# Reading a nanobody's interface with a YozE family protein

The starting design is a 126-residue nanobody (VHH) modelled against a YozE family protein from Gammaproteobacteria.

Target: MNQRKHEPSNFYVWLLKQTDQKSPIGDLAKDVKIDTFFPRAGSSIEPFKKYLMQKSVDSLVIQALEDAWLKYSESNTSEITGLTRP

Starting binder: EVQLQASGGGLVQAGGSLRLSCAASGRTISDYPVAWFRQAPGKEREFVTAIGPSGLLRSYTDSVKGRFTISRDNAKNTVYLEMNSLKPEDTAVYYCATVRDDGPVDYDDESEYDYWGQGTQVTVSS

Modelled complex:
């Protein structure tokens, strides 16, 4: 209950809700959930991307992050008209 | 009780390859990170690589990046370290390690790891 207003618009919070997706985004979410130092805040993809690059991760992780950010941005900035739930 | 068995070490010439295995028992490890550390003669133990529960997030120390690949086969409860283009400076005892709980972990900090294998010797001759 506390701090919920900070969390609903946050990429980190959104990403952790993806842990049961059978996709690279879900895989990233599972791994991020247990990473103490993964950034909890940011208004763009850059702090998250910089962090992963500092860990010497390969390009597949960066692509998964970019895909996650795109989906987060789509769900956060506009309602999906047509409301087809997959 | 969680037990880890590291194996696959041996003697190999520079430029060669080895594949290490870390087989876990006593617990399914699919929800936990696994890391490899190594200790060369006369040196402190150092981080080599780690893999997240899903296998997507993989971290490598700079000296092995591009040469070593960590992977996991959760159906076999086993983590692998594929080592290519081996150099004499890769000579060390290699240890695999994992954590007790599925909470947050700093992957490259050995003090975070609760369960350790006995290690397997890798020797790279010139």
């Amino acid at each position: 209950m506390n701090q919920r207003k900070h969390e609903p618009s946050n990429f980190y919070v959104w990403l952790l809700k993806q842990t049961d997706q059978k996709s690279p985004i879900g895989d990233l979410a599972k791994d991020v959930k247990i990473d103490t130092f993964f950034p909890r805040a940011g208004s763009s993809i850059e702090p998250f991307k910089k962090y992963l690059m500092q860990k010497s991760v390969d390009s597949l992780v960066i692509q998964a992050l970019e895909d996650a950010w795109l989906k987060y941005s789509e769900s956060n900035t506009s309602e999906i008209t047509g409301l087809t739930r997959p | 009780e969680v037990q880890l068995q590291a194996s696959g070490g041996g003697l190999v010439q520079a430029g060669g390859s080895l594949r290490l295995s870390c087989a876990a028992s006593g617990r399914t490890i699919s929800d936990y990170p696994v890391a490899w550390f190594r200790q060369a003669p006369g040196k402190e133990r150092e981080f080599v690589t780690a893999i997240g529960p899903s296998g997507l997030l993989r971290s490598y120390t700079d000296s092995v990046k591009g040469r070593f690949t960590i992977s996991r086969d959760n159906a076999k409860n086993t983590v692998y370290l594929e080592m290519n283009s081996l150099k004499p400076e890769d000579t060390a005892v290699y240890y695999c390690a994992t954590v007790r709980d599925d909470g947050p972990v700093d992957y490259d900090d050995e003090s975070e790891y609760d369960y350790w294998g006995q290690g397997t010797q890798v020797t790279v001759s010139s």

Numbering is sequential along each chain, without an antibody scheme. All structures and binding effects here are computed predictions, not measurements.

The binder's CDR2 lies against the target helix bearing D27, L28 and D31. CDR3 runs along target I34, T36 and F37, and binder P33 in CDR1 also touches I34. Each candidate is compared with the parent, the best design up to that point.

## L57R

Problem: Classify the predicted effect of L57R on binding as increased, decreased or unchanged.

Solution: Greatly decreased. In CDR2, L57 rests against target D31 and hydrogen-bonds to it through its backbone. With arginine, no reliable binding arrangement emerges. Although D31 is acidic, the site may need leucine's size and nonpolar shape more than a positive charge.

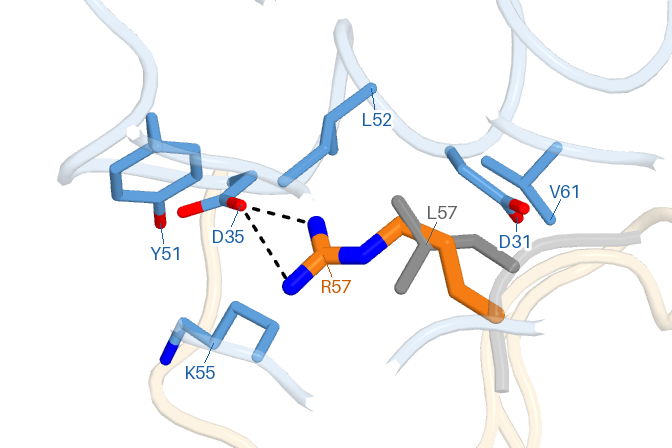
L57R, with the old side chain gray, the new one orange and target residues, including D31, D35 and L52, blue. These views use one predicted model apiece and draw its polar contacts as dashes; the text goes by what most predictions agree on, which may be fewer bonds.

## S54T

Problem: True or false: S54T is expected to boost affinity.

Solution: False; predicted affinity goes down. S54 in CDR2 hydrogen-bonds to target D31 and the backbone of D27. Threonine keeps the hydroxyl, but the candidate's placement is uncertain, so its extra methyl may crowd this polar spot.

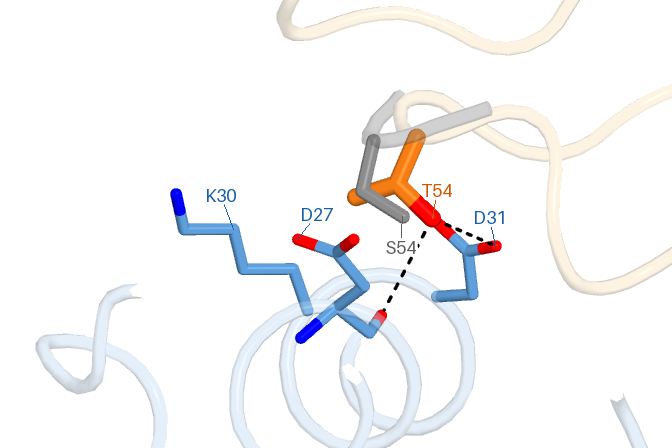
S54T beside target D27, K30 and D31.

## L56K

Problem: Is the L56K candidate predicted to bind more strongly than the parent?

Solution: No, more weakly. L56 in CDR2 nestles against target D27, L28 and V61, while the lysine candidate has no dependable docking. A charged amine probably suits this partly nonpolar patch poorly.

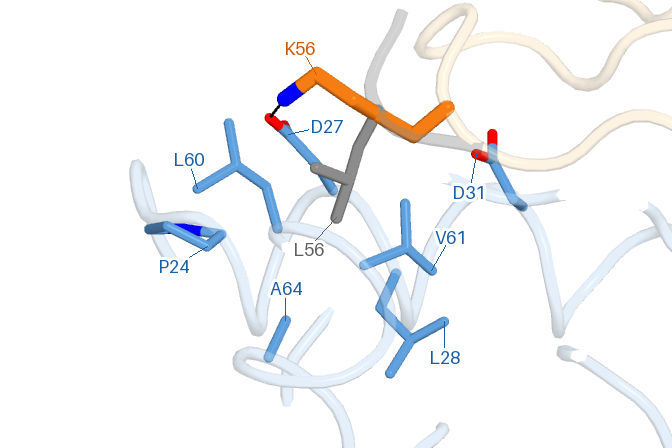
L56K among target residues including D27, L28, L60 and V61.

## G103S

Problem: Is predicted binding worse or better with G103S?

Solution: Better. Glycine and serine alike only graze target I34, but elsewhere in CDR3, P104 now meets I34 and Y107 hydrogen-bonds to the backbone of target D31. Replacing flexible glycine may steady the loop. This candidate becomes the parent.

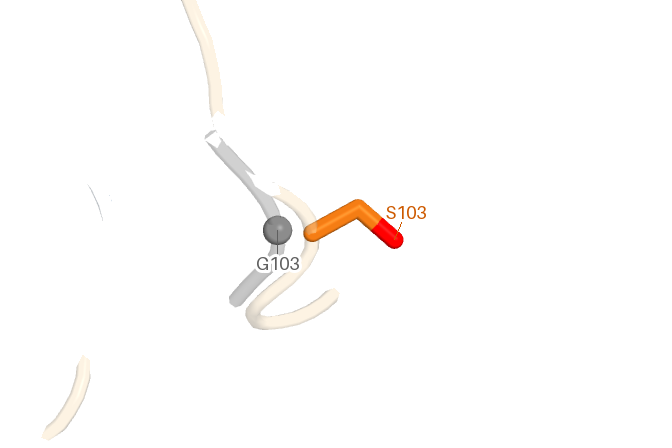
G103S, with no target residue near enough to draw.

## P104M

Problem: Does P104M leave predicted binding increased, decreased or unchanged?

Solution: Essentially unchanged. Both side chains touch target I34 and T36 from CDR3. The methionine candidate loses a backbone hydrogen bond to T36 and gains one between framework Y60 and target K55, which may compensate. The parent keeps proline.

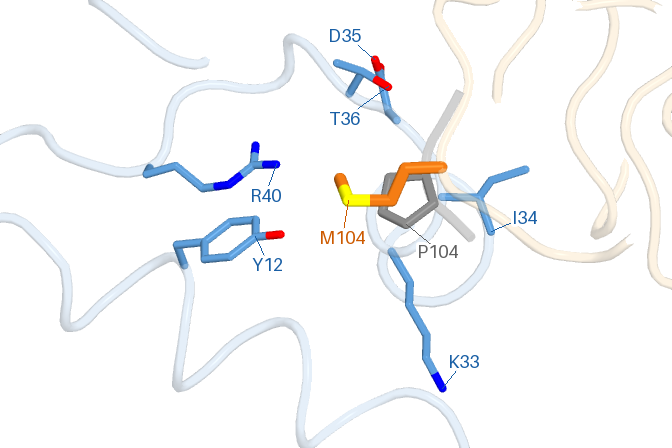
P104M near target K33, I34, D35 and T36.

## E112D

Problem: True or false: E112D should raise affinity in the model.

Solution: True, predicted affinity goes up. Neither acid at this CDR3 position holds a lasting contact with the target. Framework Y60 and K65 gain hydrogen bonds to the backbone of target K55 and Q54, respectively, while binder P104 stops leaning on T36. Any effect of the shorter side chain is presumably indirect. E112D is carried forward.

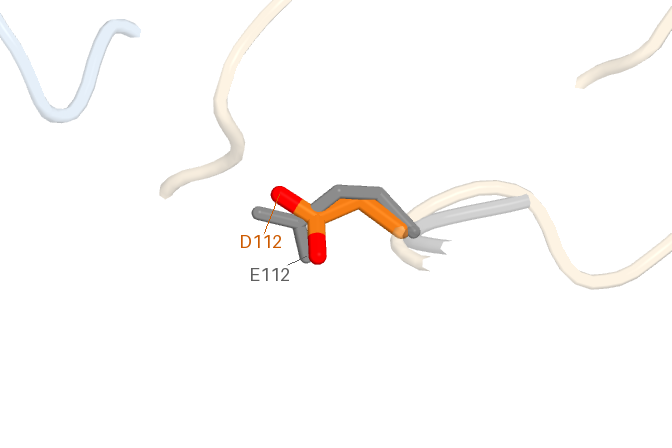
E112D, with no target residue within drawing range.

## P33I and P53K

Problem: Do P33I and P53K together make a stronger predicted binder than the parent?

Solution: No, a far weaker one. Both prolines touch target I34, and P53 in CDR2 also meets D31. The candidate cannot be placed convincingly. The rigid rings may shape their loops around I34, but neither replacement can be blamed individually.

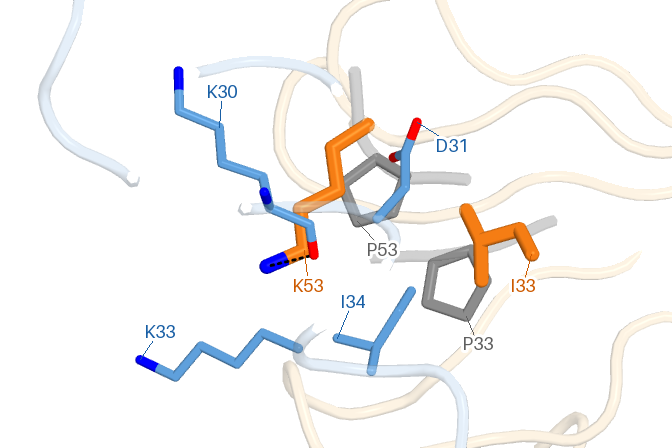
P53K and P33I near target K30, D31, K33 and I34.

## L56I and E110L

Problem: With L56I and E110L, is modelled binding worse or better?

Solution: Better. Isoleucine keeps leucine's contacts with target D27, L28, L60 and V61 and extends them to P24 and D31. Neighboring binder G55 gains a backbone hydrogen bond to D31. Position 110 in CDR3 has no persistent target contact before or after. A snugger nonpolar fit at 56 is plausible, though the pairing leaves the credit unassigned. Both replacements enter the parent.

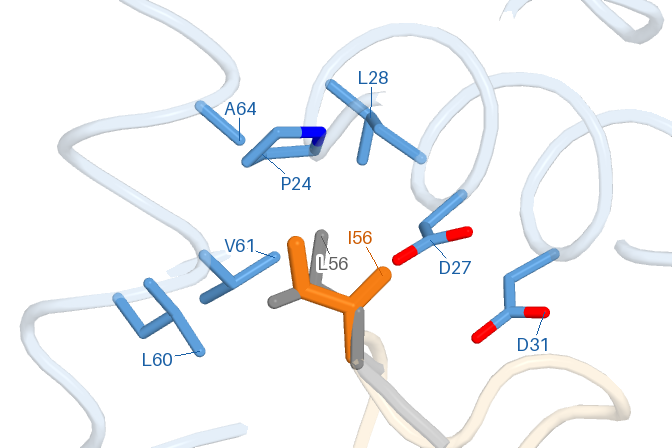
L56I among target residues including P24, D27, L28, D31, L60 and V61.

## T28S

Problem: Classify computed binding after T28S as increased, decreased or unchanged.

Solution: About unchanged. Neither residue at this CDR1 position engages the target consistently, so losing a methyl probably matters little. Threonine stays.

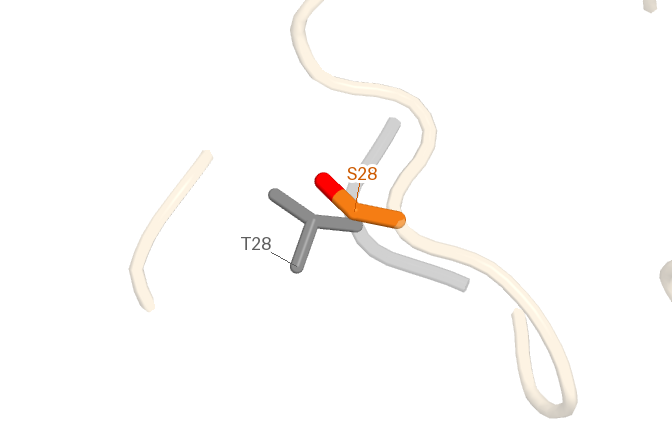
T28S, with no target residue close enough to show.

## D106I

Problem: True or false: D106I would boost predicted affinity.

Solution: False; it falls sharply. D106 in CDR3 touches target F37, and isoleucine adds T36. Binder L57 also gains target V32, but CDR2 loses its hold at three places: I56 on target L60, L57 on L52, and R58 on S56. The branched nonpolar side chain may shift the whole binder. The parent stands.

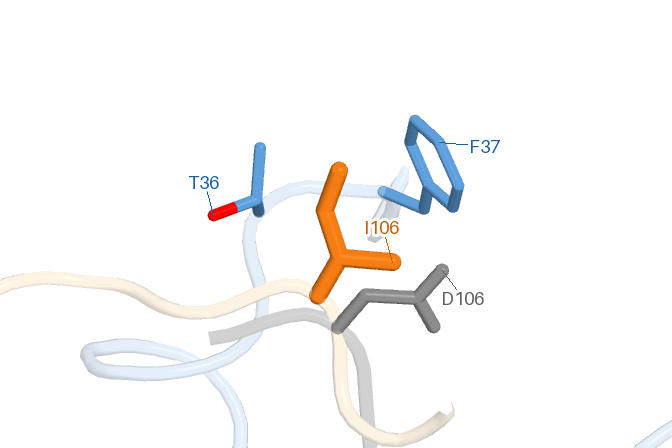
D106I beside target T36 and F37.

## G55R and D108Q

Problem: Is the candidate with G55R and D108Q expected to bind more strongly than the parent?

Solution: No, much more weakly. G55 in CDR2 hydrogen-bonds to target D31 through its backbone, and D108 in CDR3 forms a salt bridge with target K55. The candidate finds no trustworthy fit. Arginine may crowd the loop, and neutral glutamine cannot form a salt bridge; either could be responsible.

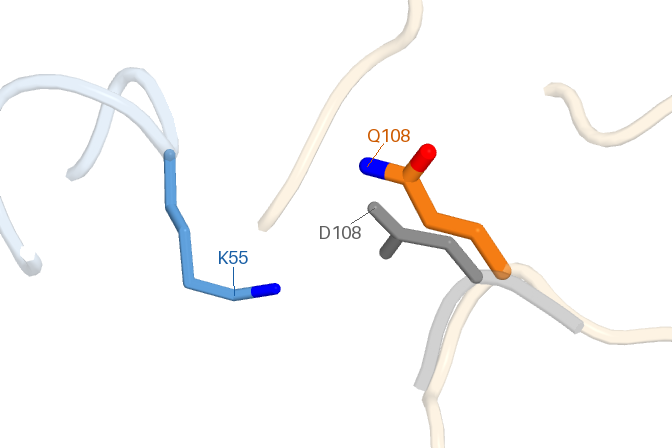
D108Q beside target K55.

## P33Y and S59N

Problem: Is binding predicted to be worse or better with P33Y and S59N?

Solution: Far worse. P33 touches target I34, S59 in CDR2 touches K55, and enlarging both leaves the docking unresolved. Both candidates lacking P33 fare badly, which hints that its compact ring matters, but each carries a second replacement.

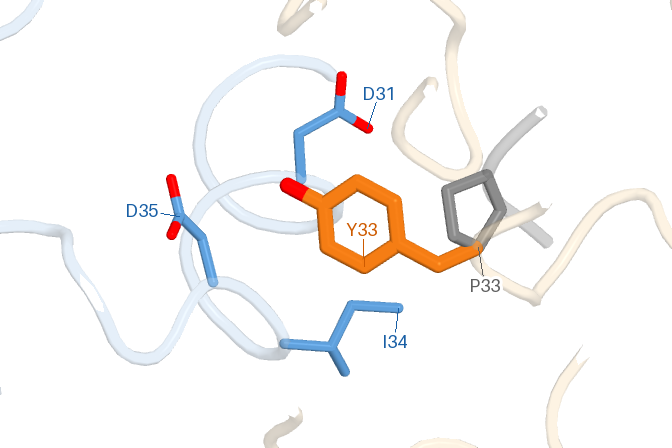
P33Y near target D31, I34 and D35.

## L57A

Problem: Is modelled binding increased, decreased or unchanged by L57A?

Solution: Strongly decreased. In this parent, L57 lies against target D31 and L52. Alanine, like arginine, yields no credible complex. With a small residue and a long, charged one both faring poorly, leucine's nonpolar bulk seems to be what fits.

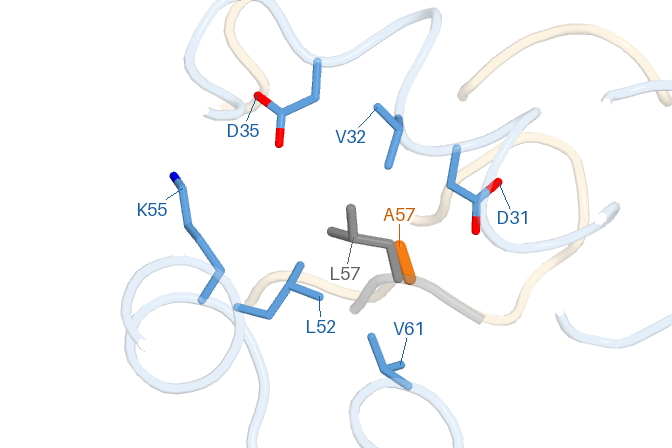
L57A among target residues including D31, V32 and L52.

## S103N

Problem: True or false: S103N is predicted to improve affinity.

Solution: False; it stays about level. Neither side chain maintains a target contact here. This fits the idea that the earlier gain comes from replacing glycine, without needing serine specifically. Serine remains.

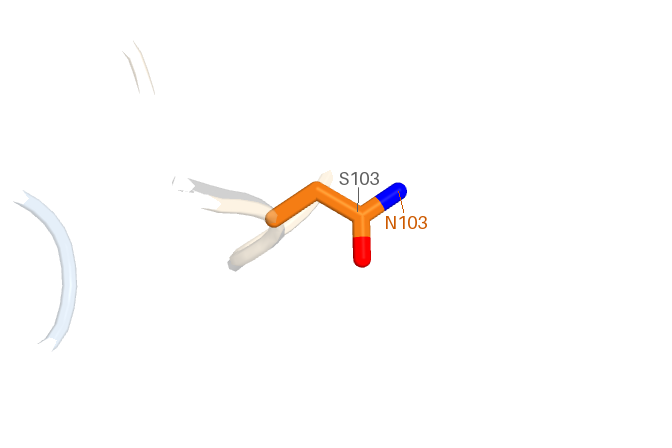
S103N, with no target residue near enough to appear.

## Y107A

Problem: Does Y107A give a stronger predicted binder than the parent?

Solution: No, a much weaker one. Y107 in CDR3 lies against target I34 and D35 and hydrogen-bonds to the backbone of D31. Alanine keeps none of this, and CDR2 also loses contacts with target L52, S56 and L60. The ring and hydroxyl probably help seat both loops.

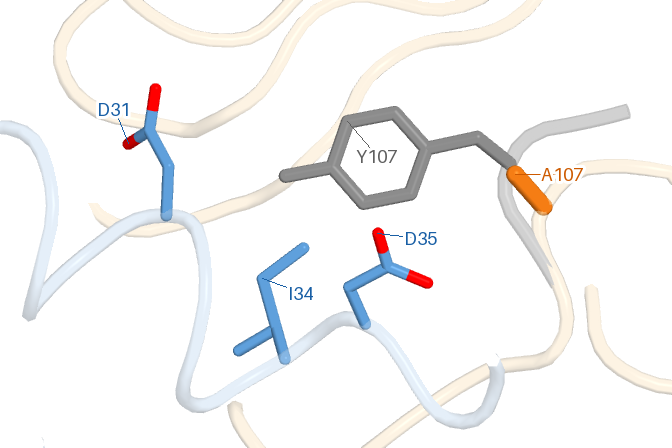
Y107A near target D31, I34 and D35.

## R58N

Problem: Is computed binding worse or better with R58N?

Solution: Much worse. Binder R58 in CDR2 forms a salt bridge with target D58 and a backbone hydrogen bond with S56. Shorter, neutral asparagine merely brushes target K55. Binder L57 gains target L28, but I56 loses L60, and S59 and Y60 let go of K55. The charge pair likely secures this edge of the interface.

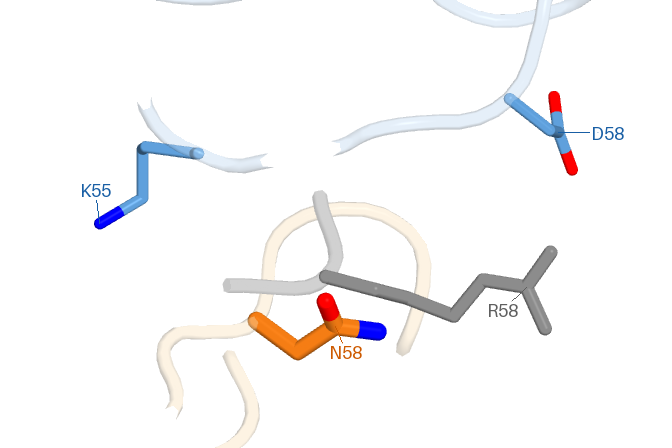
R58N near target K55 and D58.

## V105P

Problem: Classify the expected effect of V105P on binding as increased, decreased or unchanged.

Solution: Greatly decreased. V105 in CDR3 hydrogen-bonds, backbone to backbone, with target I34 and T36. Proline has no amide hydrogen to donate and restricts the backbone, which probably explains why no convincing complex forms.

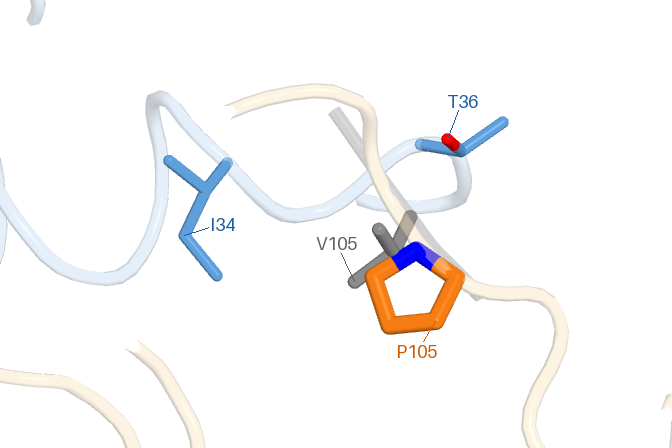
V105P laid onto the earlier design's pose, beside target I34 and T36.

## The resulting design

The best design carries L56I, G103S, E110L and E112D. It is predicted to bind far better than the start, with moderate confidence in the modelled interface.

Final binder: EVQLQASGGGLVQAGGSLRLSCAASGRTISDYPVAWFRQAPGKEREFVTAIGPSGILRSYTDSVKGRFTISRDNAKNTVYLEMNSLKPEDTAVYYCATVRDDSPVDYDDLSDYDYWGQGTQVTVSS

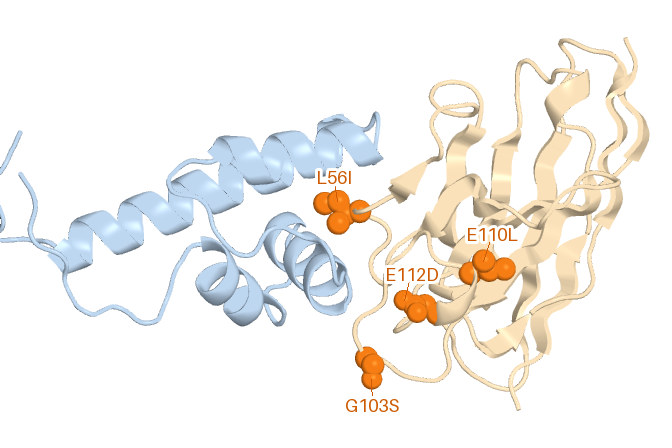
The whole final complex, with the target pale blue, the binder pale orange and side chains that differ from the start as orange spheres.

## What this target wants

The predictions favor a CDR2 fitted closely around target D31: small serine at binder position 54, nonpolar isoleucine or leucine at 56, leucine at 57, and arginine at 58 to pair with target D58. In CDR3, they favor a backbone at 105 that can hydrogen-bond along target I34 and T36, aspartate over isoleucine at 106, and tyrosine at 107. Keeping binder P33, P53, G55, S59 and D108 looks prudent, though these are tested only in pairs.

They disfavor positive charge at 56 or 57, extra bulk at 54, alanine at 57 or 107, asparagine at 58 and proline at 105. Positions 28 and 104 tolerate the replacements tried, and modelled gains can come from CDR3's periphery, with a small polar residue at 103 and aspartate at 112.